Engineer: The binder, a nanobody, covers a patch of helices, strands and loops on gamma-glutamylcyclotransferase from Alphaproteobacteria.

Target: MTSDVDPERVILLFSYGTLQDPAVQLACFGRLLTGEPDTVAGYRRGTITIVEAGAPDPATYPILDASDDANDRVAGVVLTLDQAGLARADDYEGPEYRRVRVRTQSGRDAWVYIRA

Starting binder: QVQLVESGGGLVQPGGSLRLSCAASGITGAILFTGWYRQAPGKQRELVARSIPRRGTSYADSVKGRFTISRDNDKSTVYLQMNSLKPEDTAVYYCNIVWMTSSETSADDSWGQGTQVTVSS

Structure prediction before any mutation:
């Protein structure tokens, strides 16, 4: 029986947005994360406008869509985290995003948040 | 330039209430986090309340049910309503805001100067 609550499991997350930032990492995870530059092919970076809870004005965020051009690439950082960290990342990203598995150009198996 | 100005602290008896305000100016990007922290003498600064505009709020266990974080959308002001205050709530309270820069891959943050809350009979 596999368990999603194994705190020793290493999880990789490809971030193309603000989760790369130290201030966001401290606010979100309570610690800095190890990160390595990488790229993901087959996706295109765009923007999404979201009306935030308790705010009248929408805000604009980066988001990925799958691309018809397999040579499209997105630069970012692969972050190392644990199951608790992944749960916090899910809370931070919100319902406009969903996680999918990707293989980065450096050969890493990682999660990435894309358009839900 | 970003400035955060806290107000609303003071001396209050146990069981009393205070409302802290944090007036923000100069923020030009999407707010990612707002938070209230506190630091008692000889202790480390601790998170009291946090708001993620897209997801909601969370609180330290010691204040849950007594404190409420909120924001005035039009005035860039963050509040902390503190009810049923106890002597152990005595601390300097700090406001923190984290916002996205124009690069969309980085953020800035700022801290207020702190406002003293003293709960004593």

Analyst: Nothing here is measured in a lab: structures and outcomes alike are computed. Numbering is sequential along each chain, not by an antibody scheme.

Engineer: What about tyrosine in place of binder Thr105 and asparagine in place of Ala107?

Analyst: In CDR3, Thr105 rests on target Gly17, and Ala107's backbone hydrogen-bonds to target Asp21. Predicted binding is greatly reduced. No reliable pose emerges; the larger side chains may not fit.

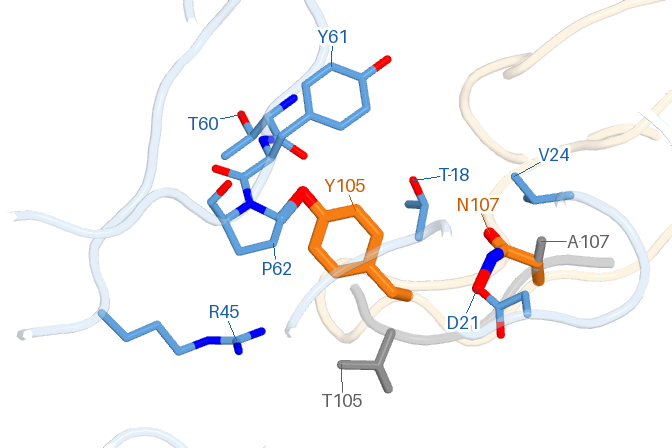
Tyr105 and Asn107 (orange) replace the old side chains (gray) near target Thr18, Asp21 and Arg45 (blue). The close-ups each come from a single predicted structure, whose polar contacts are dashed; the discussion ignores those that don't recur across predictions.

Engineer: Methionine in place of Arg50 and glutamate in place of Arg54?

Analyst: In CDR2, Arg50 hydrogen-bonds to target Ala27's backbone, while Arg54 meets target Ile50, Glu52 and Tyr61 and salt-bridges target Glu96. Predicted affinity is far lower. Placement becomes uncertain, plausibly because acidic neighbours repel glutamate.

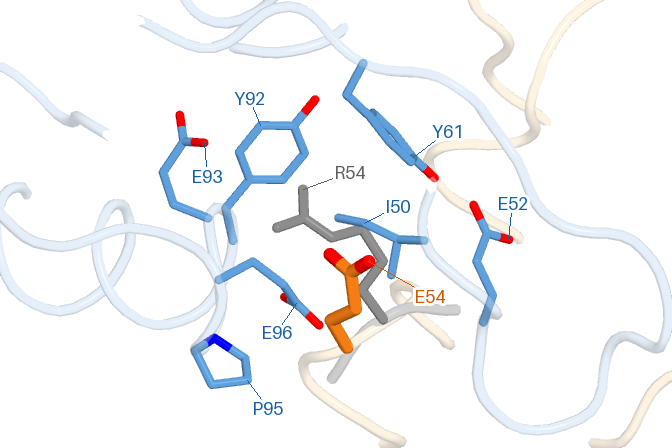
Glutamate replacing Arg54, overlaid on the parent's pose near target Glu52 and Glu96.

Engineer: Arginine in place of Phe33, asparagine in place of Arg50, and leucine in place of Pro53?

Analyst: Phe33, in CDR1, nestles against target Val24, Ala27, Cys28 and Tyr92. Arg50 holds target Ala27, and Pro53 grazes target Glu52. This mutant ranks far lower. Its pose is unresolved; that hydrophobic patch probably suits a charge poorly.

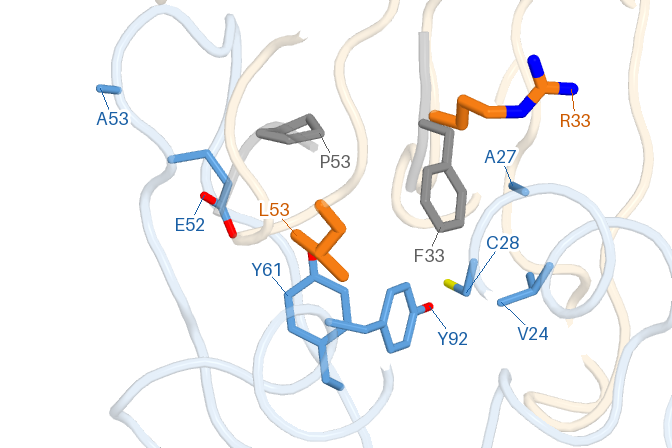
The new Arg33 and Leu53 with target Val24, Glu52 and Tyr92.

Engineer: Isoleucine in place of Arg54, threonine in place of Arg55, and asparagine in place of Val98?

Analyst: The arginines pair with target Glu96 and Asp91 respectively; Val98, in CDR3, brushes target Ala23 and Val24. The mutations are predicted to destabilize the complex severely. No clear pose remains, perhaps because both salt bridges go.

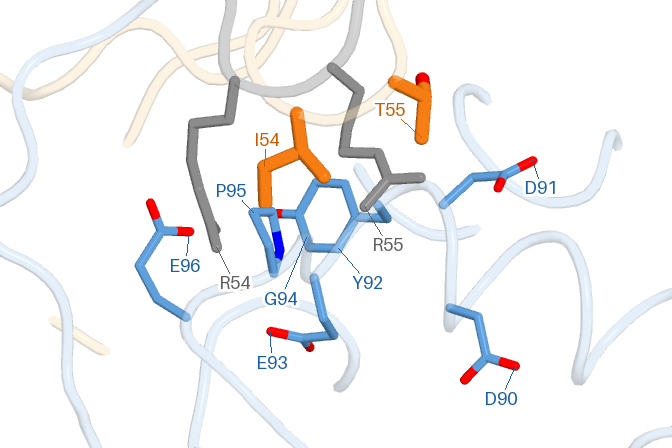
The new Ile54 and Thr55, overlaid on the parent's pose near target Asp91 and Glu96.

Engineer: Serine in place of Leu32, phenylalanine in place of Met100, and arginine in place of Ser106?

Analyst: All three touch target Thr18, Ser106 only lightly, and Met100 also meets target Tyr61. Predicted binding is sharply reduced. The interface is uncertain, though disrupted packing around that threonine could contribute.

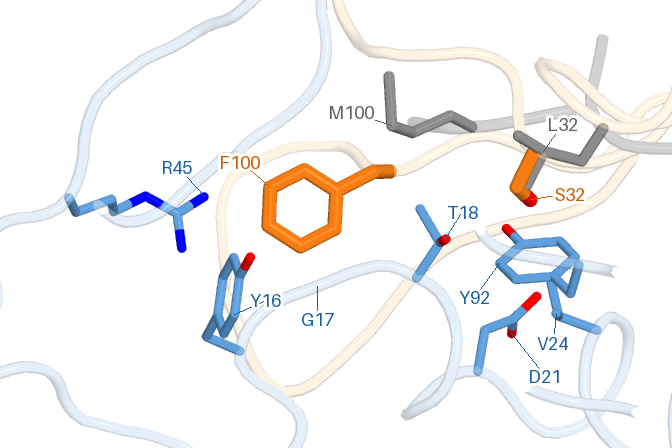
The new Phe100 and Ser32 with target Thr18 and Tyr92.

Engineer: Serine in place of Pro53 and isoleucine in place of Thr105?

Analyst: Pro53 skims target Glu52, and Thr105 lies against target Gly17. Predicted binding is improved, making this the parent. Ile105 keeps its contact, and Ser53 additionally brushes target Tyr61. Binder Arg50 now packs against target Ala27, and Arg54 hydrogen-bonds to target Tyr92's backbone. Removing proline may let CDR2 settle, but neither mutation is isolated.

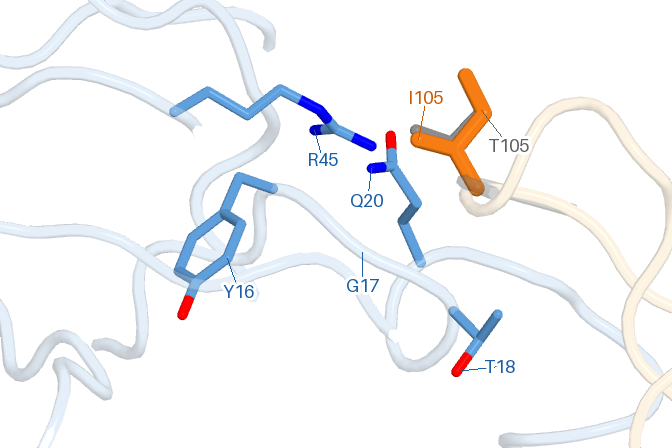
Isoleucine replacing Thr105 near target Gly17 and Gln20.

Engineer: Threonine in place of Phe33 and phenylalanine in place of Arg55?

Analyst: Phe33 covers the hydrophobic patch; Arg55 grips target Asp91's side chain and backbone. Predicted affinity is far lower than the new parent's. Docking is unreliable, plausibly from losing both aromatic packing and charge pairing.

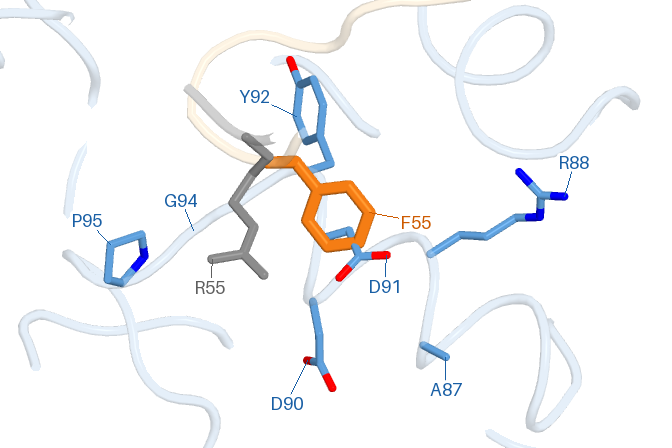
Phenylalanine replacing Arg55, overlaid on the parent's pose near target Asp91.

Engineer: Glutamate in place of Leu32, leucine in place of Ser106, and histidine in place of Asp109?

Analyst: Leu32 leans on target Thr18, Ser106 skims target Thr18 and Asp21, and Asp109 meets target Ala23. The mutant ranks much lower. It lacks a dependable pose; burying glutamate may be costly.

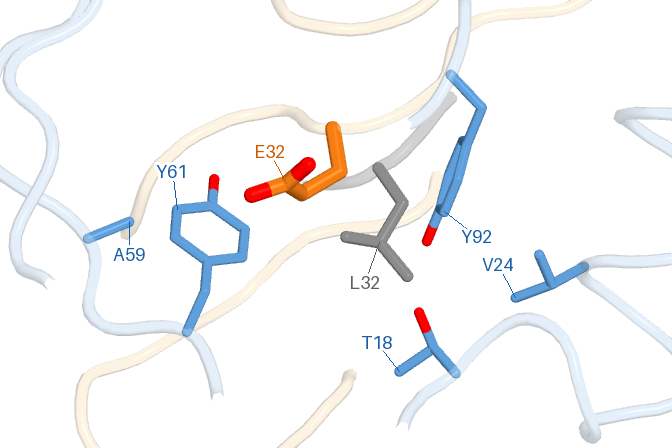
Glutamate replacing Leu32, overlaid on the parent's pose near target Thr18.

Engineer: Isoleucine in place of Phe33, leucine in place of Ser53, and threonine in place of Ala107?

Analyst: Phe33 occupies the hydrophobic patch, Ser53 grazes target Glu52 and Tyr61, and Ala107 holds target Asp21. Predicted binding is heavily reduced. The pose is unclear; branched isoleucine may substitute poorly for a flat ring.

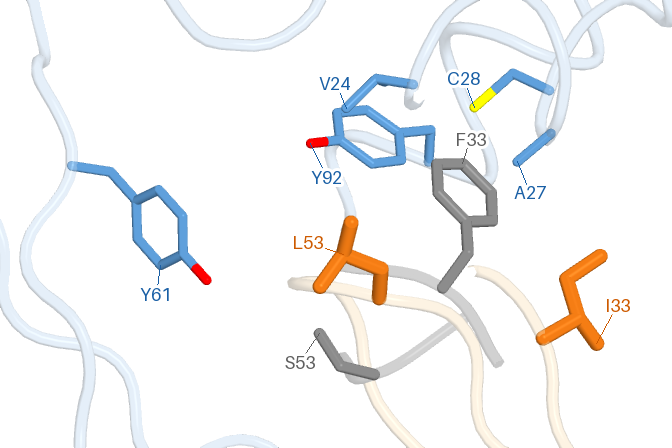
The new Ile33 and Leu53 with target Val24, Tyr61 and Tyr92.

Engineer: Histidine in place of Arg50, lysine in place of Arg55, and asparagine in place of Val98?

Analyst: The originals contact target Ala27, Asp91 and Ala23 respectively. Predicted affinity is much lower. No trustworthy pose appears. Lysine keeps the charge, so arginine's hydrogen-bonding geometry may matter, though either accompanying mutation could be responsible.

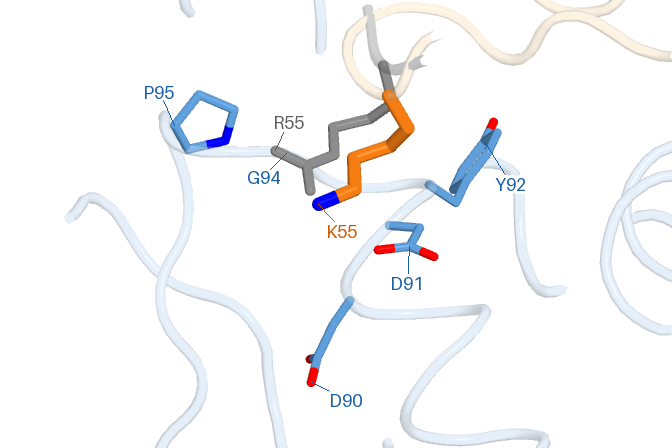
Lysine replacing Arg55, overlaid on the parent's pose near target Asp91.

Engineer: Isoleucine in place of Arg55, threonine in place of Glu104, and tyrosine in place of Asp109?

Analyst: Arg55 and Glu104 salt-bridge target Asp91 and Arg45 respectively; Asp109 touches target Ala23. This is predicted to destabilize the complex greatly. Placement is doubtful, possibly because two loops lose charge pairs.

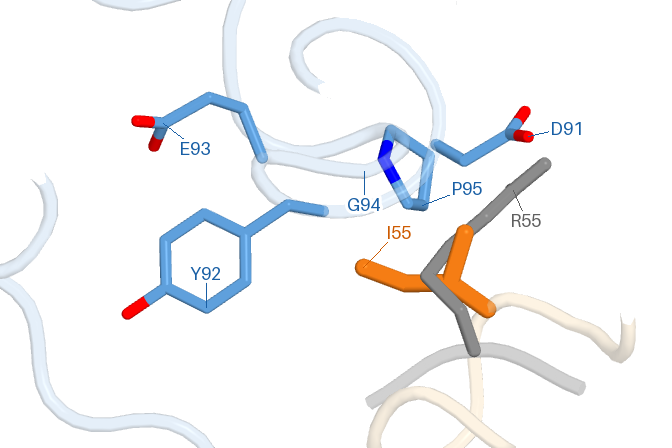
Isoleucine replacing Arg55 near target Asp91 and Gly94.

Engineer: Tyrosine in place of Arg55, isoleucine in place of Val98, and glycine in place of Ser106?

Analyst: Arg55 engages target Asp91 and Gly94, Val98 meets target Ala23, and Ser106 brushes target Thr18 and Asp21. The mutant ranks far lower. Ile98 and Gly106 preserve their contacts, but Tyr55 only grazes target Asp91, suggesting the lost salt bridge matters. Binder Arg54 and Asp109 also lose packing against target Tyr61 and Ala23.

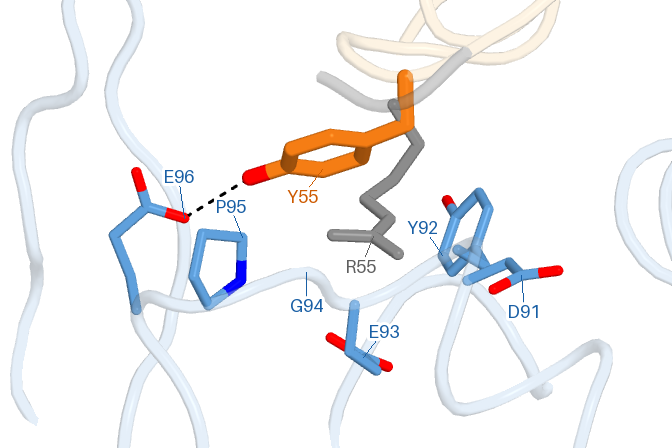
Tyrosine replacing Arg55 near target Asp91 and Pro95.

Engineer: Valine in place of Leu32 and leucine in place of Arg55?

Analyst: Leu32 touches target Thr18; Arg55 pairs with target Asp91. Predicted binding is steeply reduced. No firm pose emerges, perhaps because valine reaches less far and leucine cannot pair with an acid.

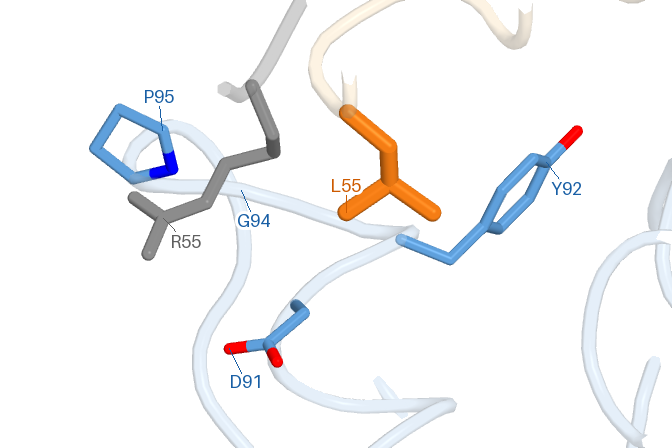
Leucine replacing Arg55 near target Asp91 and Tyr92.

Engineer: Isoleucine in place of Leu32 and tyrosine in place of Arg54?

Analyst: Leu32 meets target Thr18, and Arg54 hydrogen-bonds to the backbone of target Tyr92 and Glu93. Predicted affinity is far lower. The arrangement is unresolved; tyrosine probably cannot reproduce both bonds.

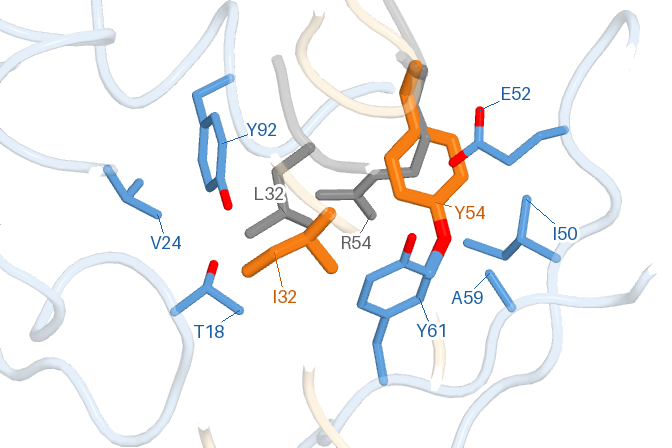
The new Tyr54 and Ile32 with target Thr18, Ile50 and Tyr61.

Engineer: Leucine in place of Arg54 and asparagine in place of Ala107?

Analyst: Arg54 makes those backbone bonds, and Ala107 sits against target Asp21. This pair ranks much lower. Without a credible pose, lost hydrogen bonds and crowding are only possibilities.

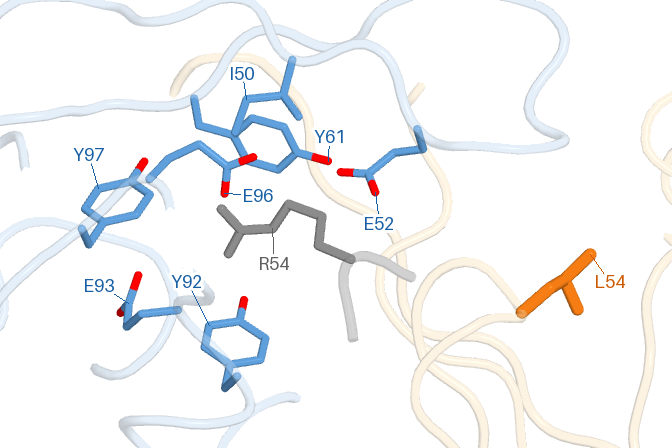
Leucine replacing Arg54, overlaid on the parent's pose near target Tyr92 and Glu93.

Engineer: Proline in place of Ala30, aspartate in place of Ser58, and isoleucine in place of Val98?

Analyst: Ala30, in CDR1, touches target Tyr61; Ser58, in CDR2, has no steady partner; Val98 meets target Ala23. Predicted affinity is higher, so this becomes the parent. Pro30 adds target Ala59, and Asp58 salt-bridges target Arg88. Ile98 only skims target Ala23, Val24 and Ala27, while binder Asp109 loses its packing. The added contacts may explain the gain, but no mutation earns sole credit.

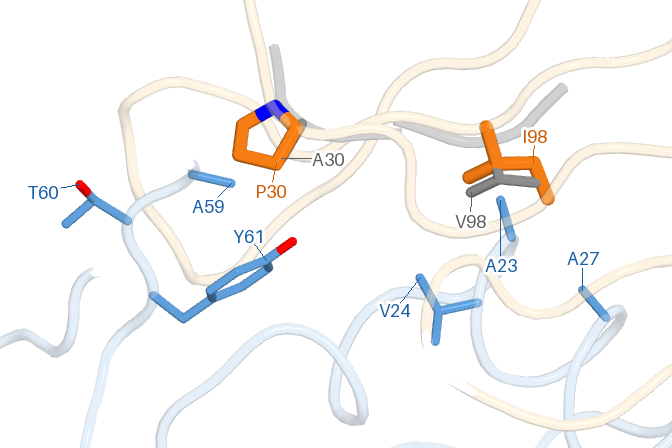
The new Pro30 and Ile98 with target Ala23, Ala59 and Tyr61.

Engineer: Leucine in place of Ile31, methionine in place of Phe33, and leucine in place of Ile105?

Analyst: Ile31 grazes target Tyr61, Phe33 covers the hydrophobic patch, and Ile105 presses on target Gly17 and Gln20. Predicted binding is greatly reduced. Leu31 and Met33 keep the same partners, Leu105 makes only glancing contacts, and binder Arg71 gains a salt bridge to target Glu52. Looser packing may contribute, but these contacts hardly explain so large a drop.

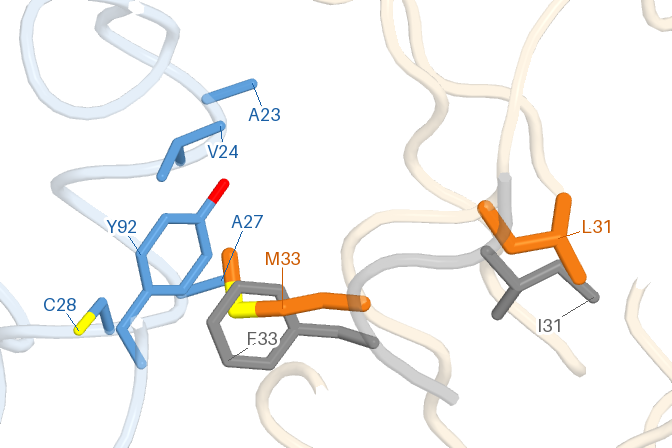
The new Met33 and Leu31 with target Val24, Cys28 and Tyr92.

Engineer: Which design ranks highest overall?

Analyst: The parent carrying Pro30, Ser53, Asp58, Ile98 and Ile105 ranks far higher than the start, with a confidently predicted interface.

Its sequence: QVQLVESGGGLVQPGGSLRLSCAASGITGPILFTGWYRQAPGKQRELVARSISRRGTDYADSVKGRFTISRDNDKSTVYLQMNSLKPEDTAVYYCNIIWMTSSEISADDSWGQGTQVTVSS

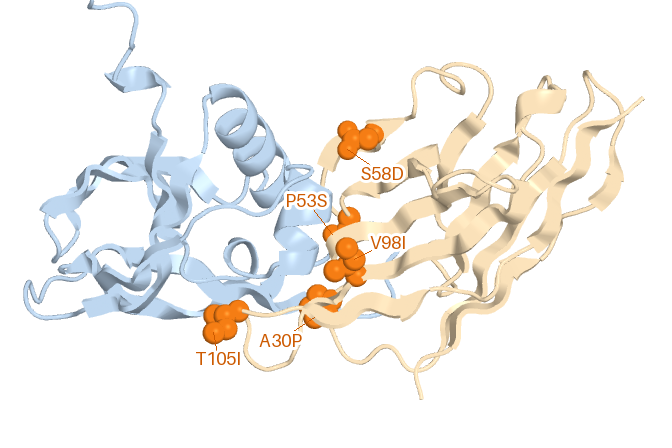
The final complex, with target pale blue, binder pale orange and changed side chains as orange spheres.

Engineer: What does this target want from a binder?

Analyst: The predictions favor aromatic Phe33 on the hydrophobic patch, Leu32 and Met100 against target Thr18, and small Ala107 beside target Asp21. They favor CDR2's arginines: Arg50 and Arg54 bond to target backbone, while Arg55 ends up packed against target Asp91, Gly94 and Pro95 without its earlier salt bridge. Acidic Asp58 and Glu104 complement target Arg88 and Arg45, and nonpolar Pro30 and Ile105 supply packing.

They disfavor replacing those arginines or Phe33, putting polar residues at binder position 32, and enlarging Ala107. Because every mutant combines mutations, each preference remains an inference.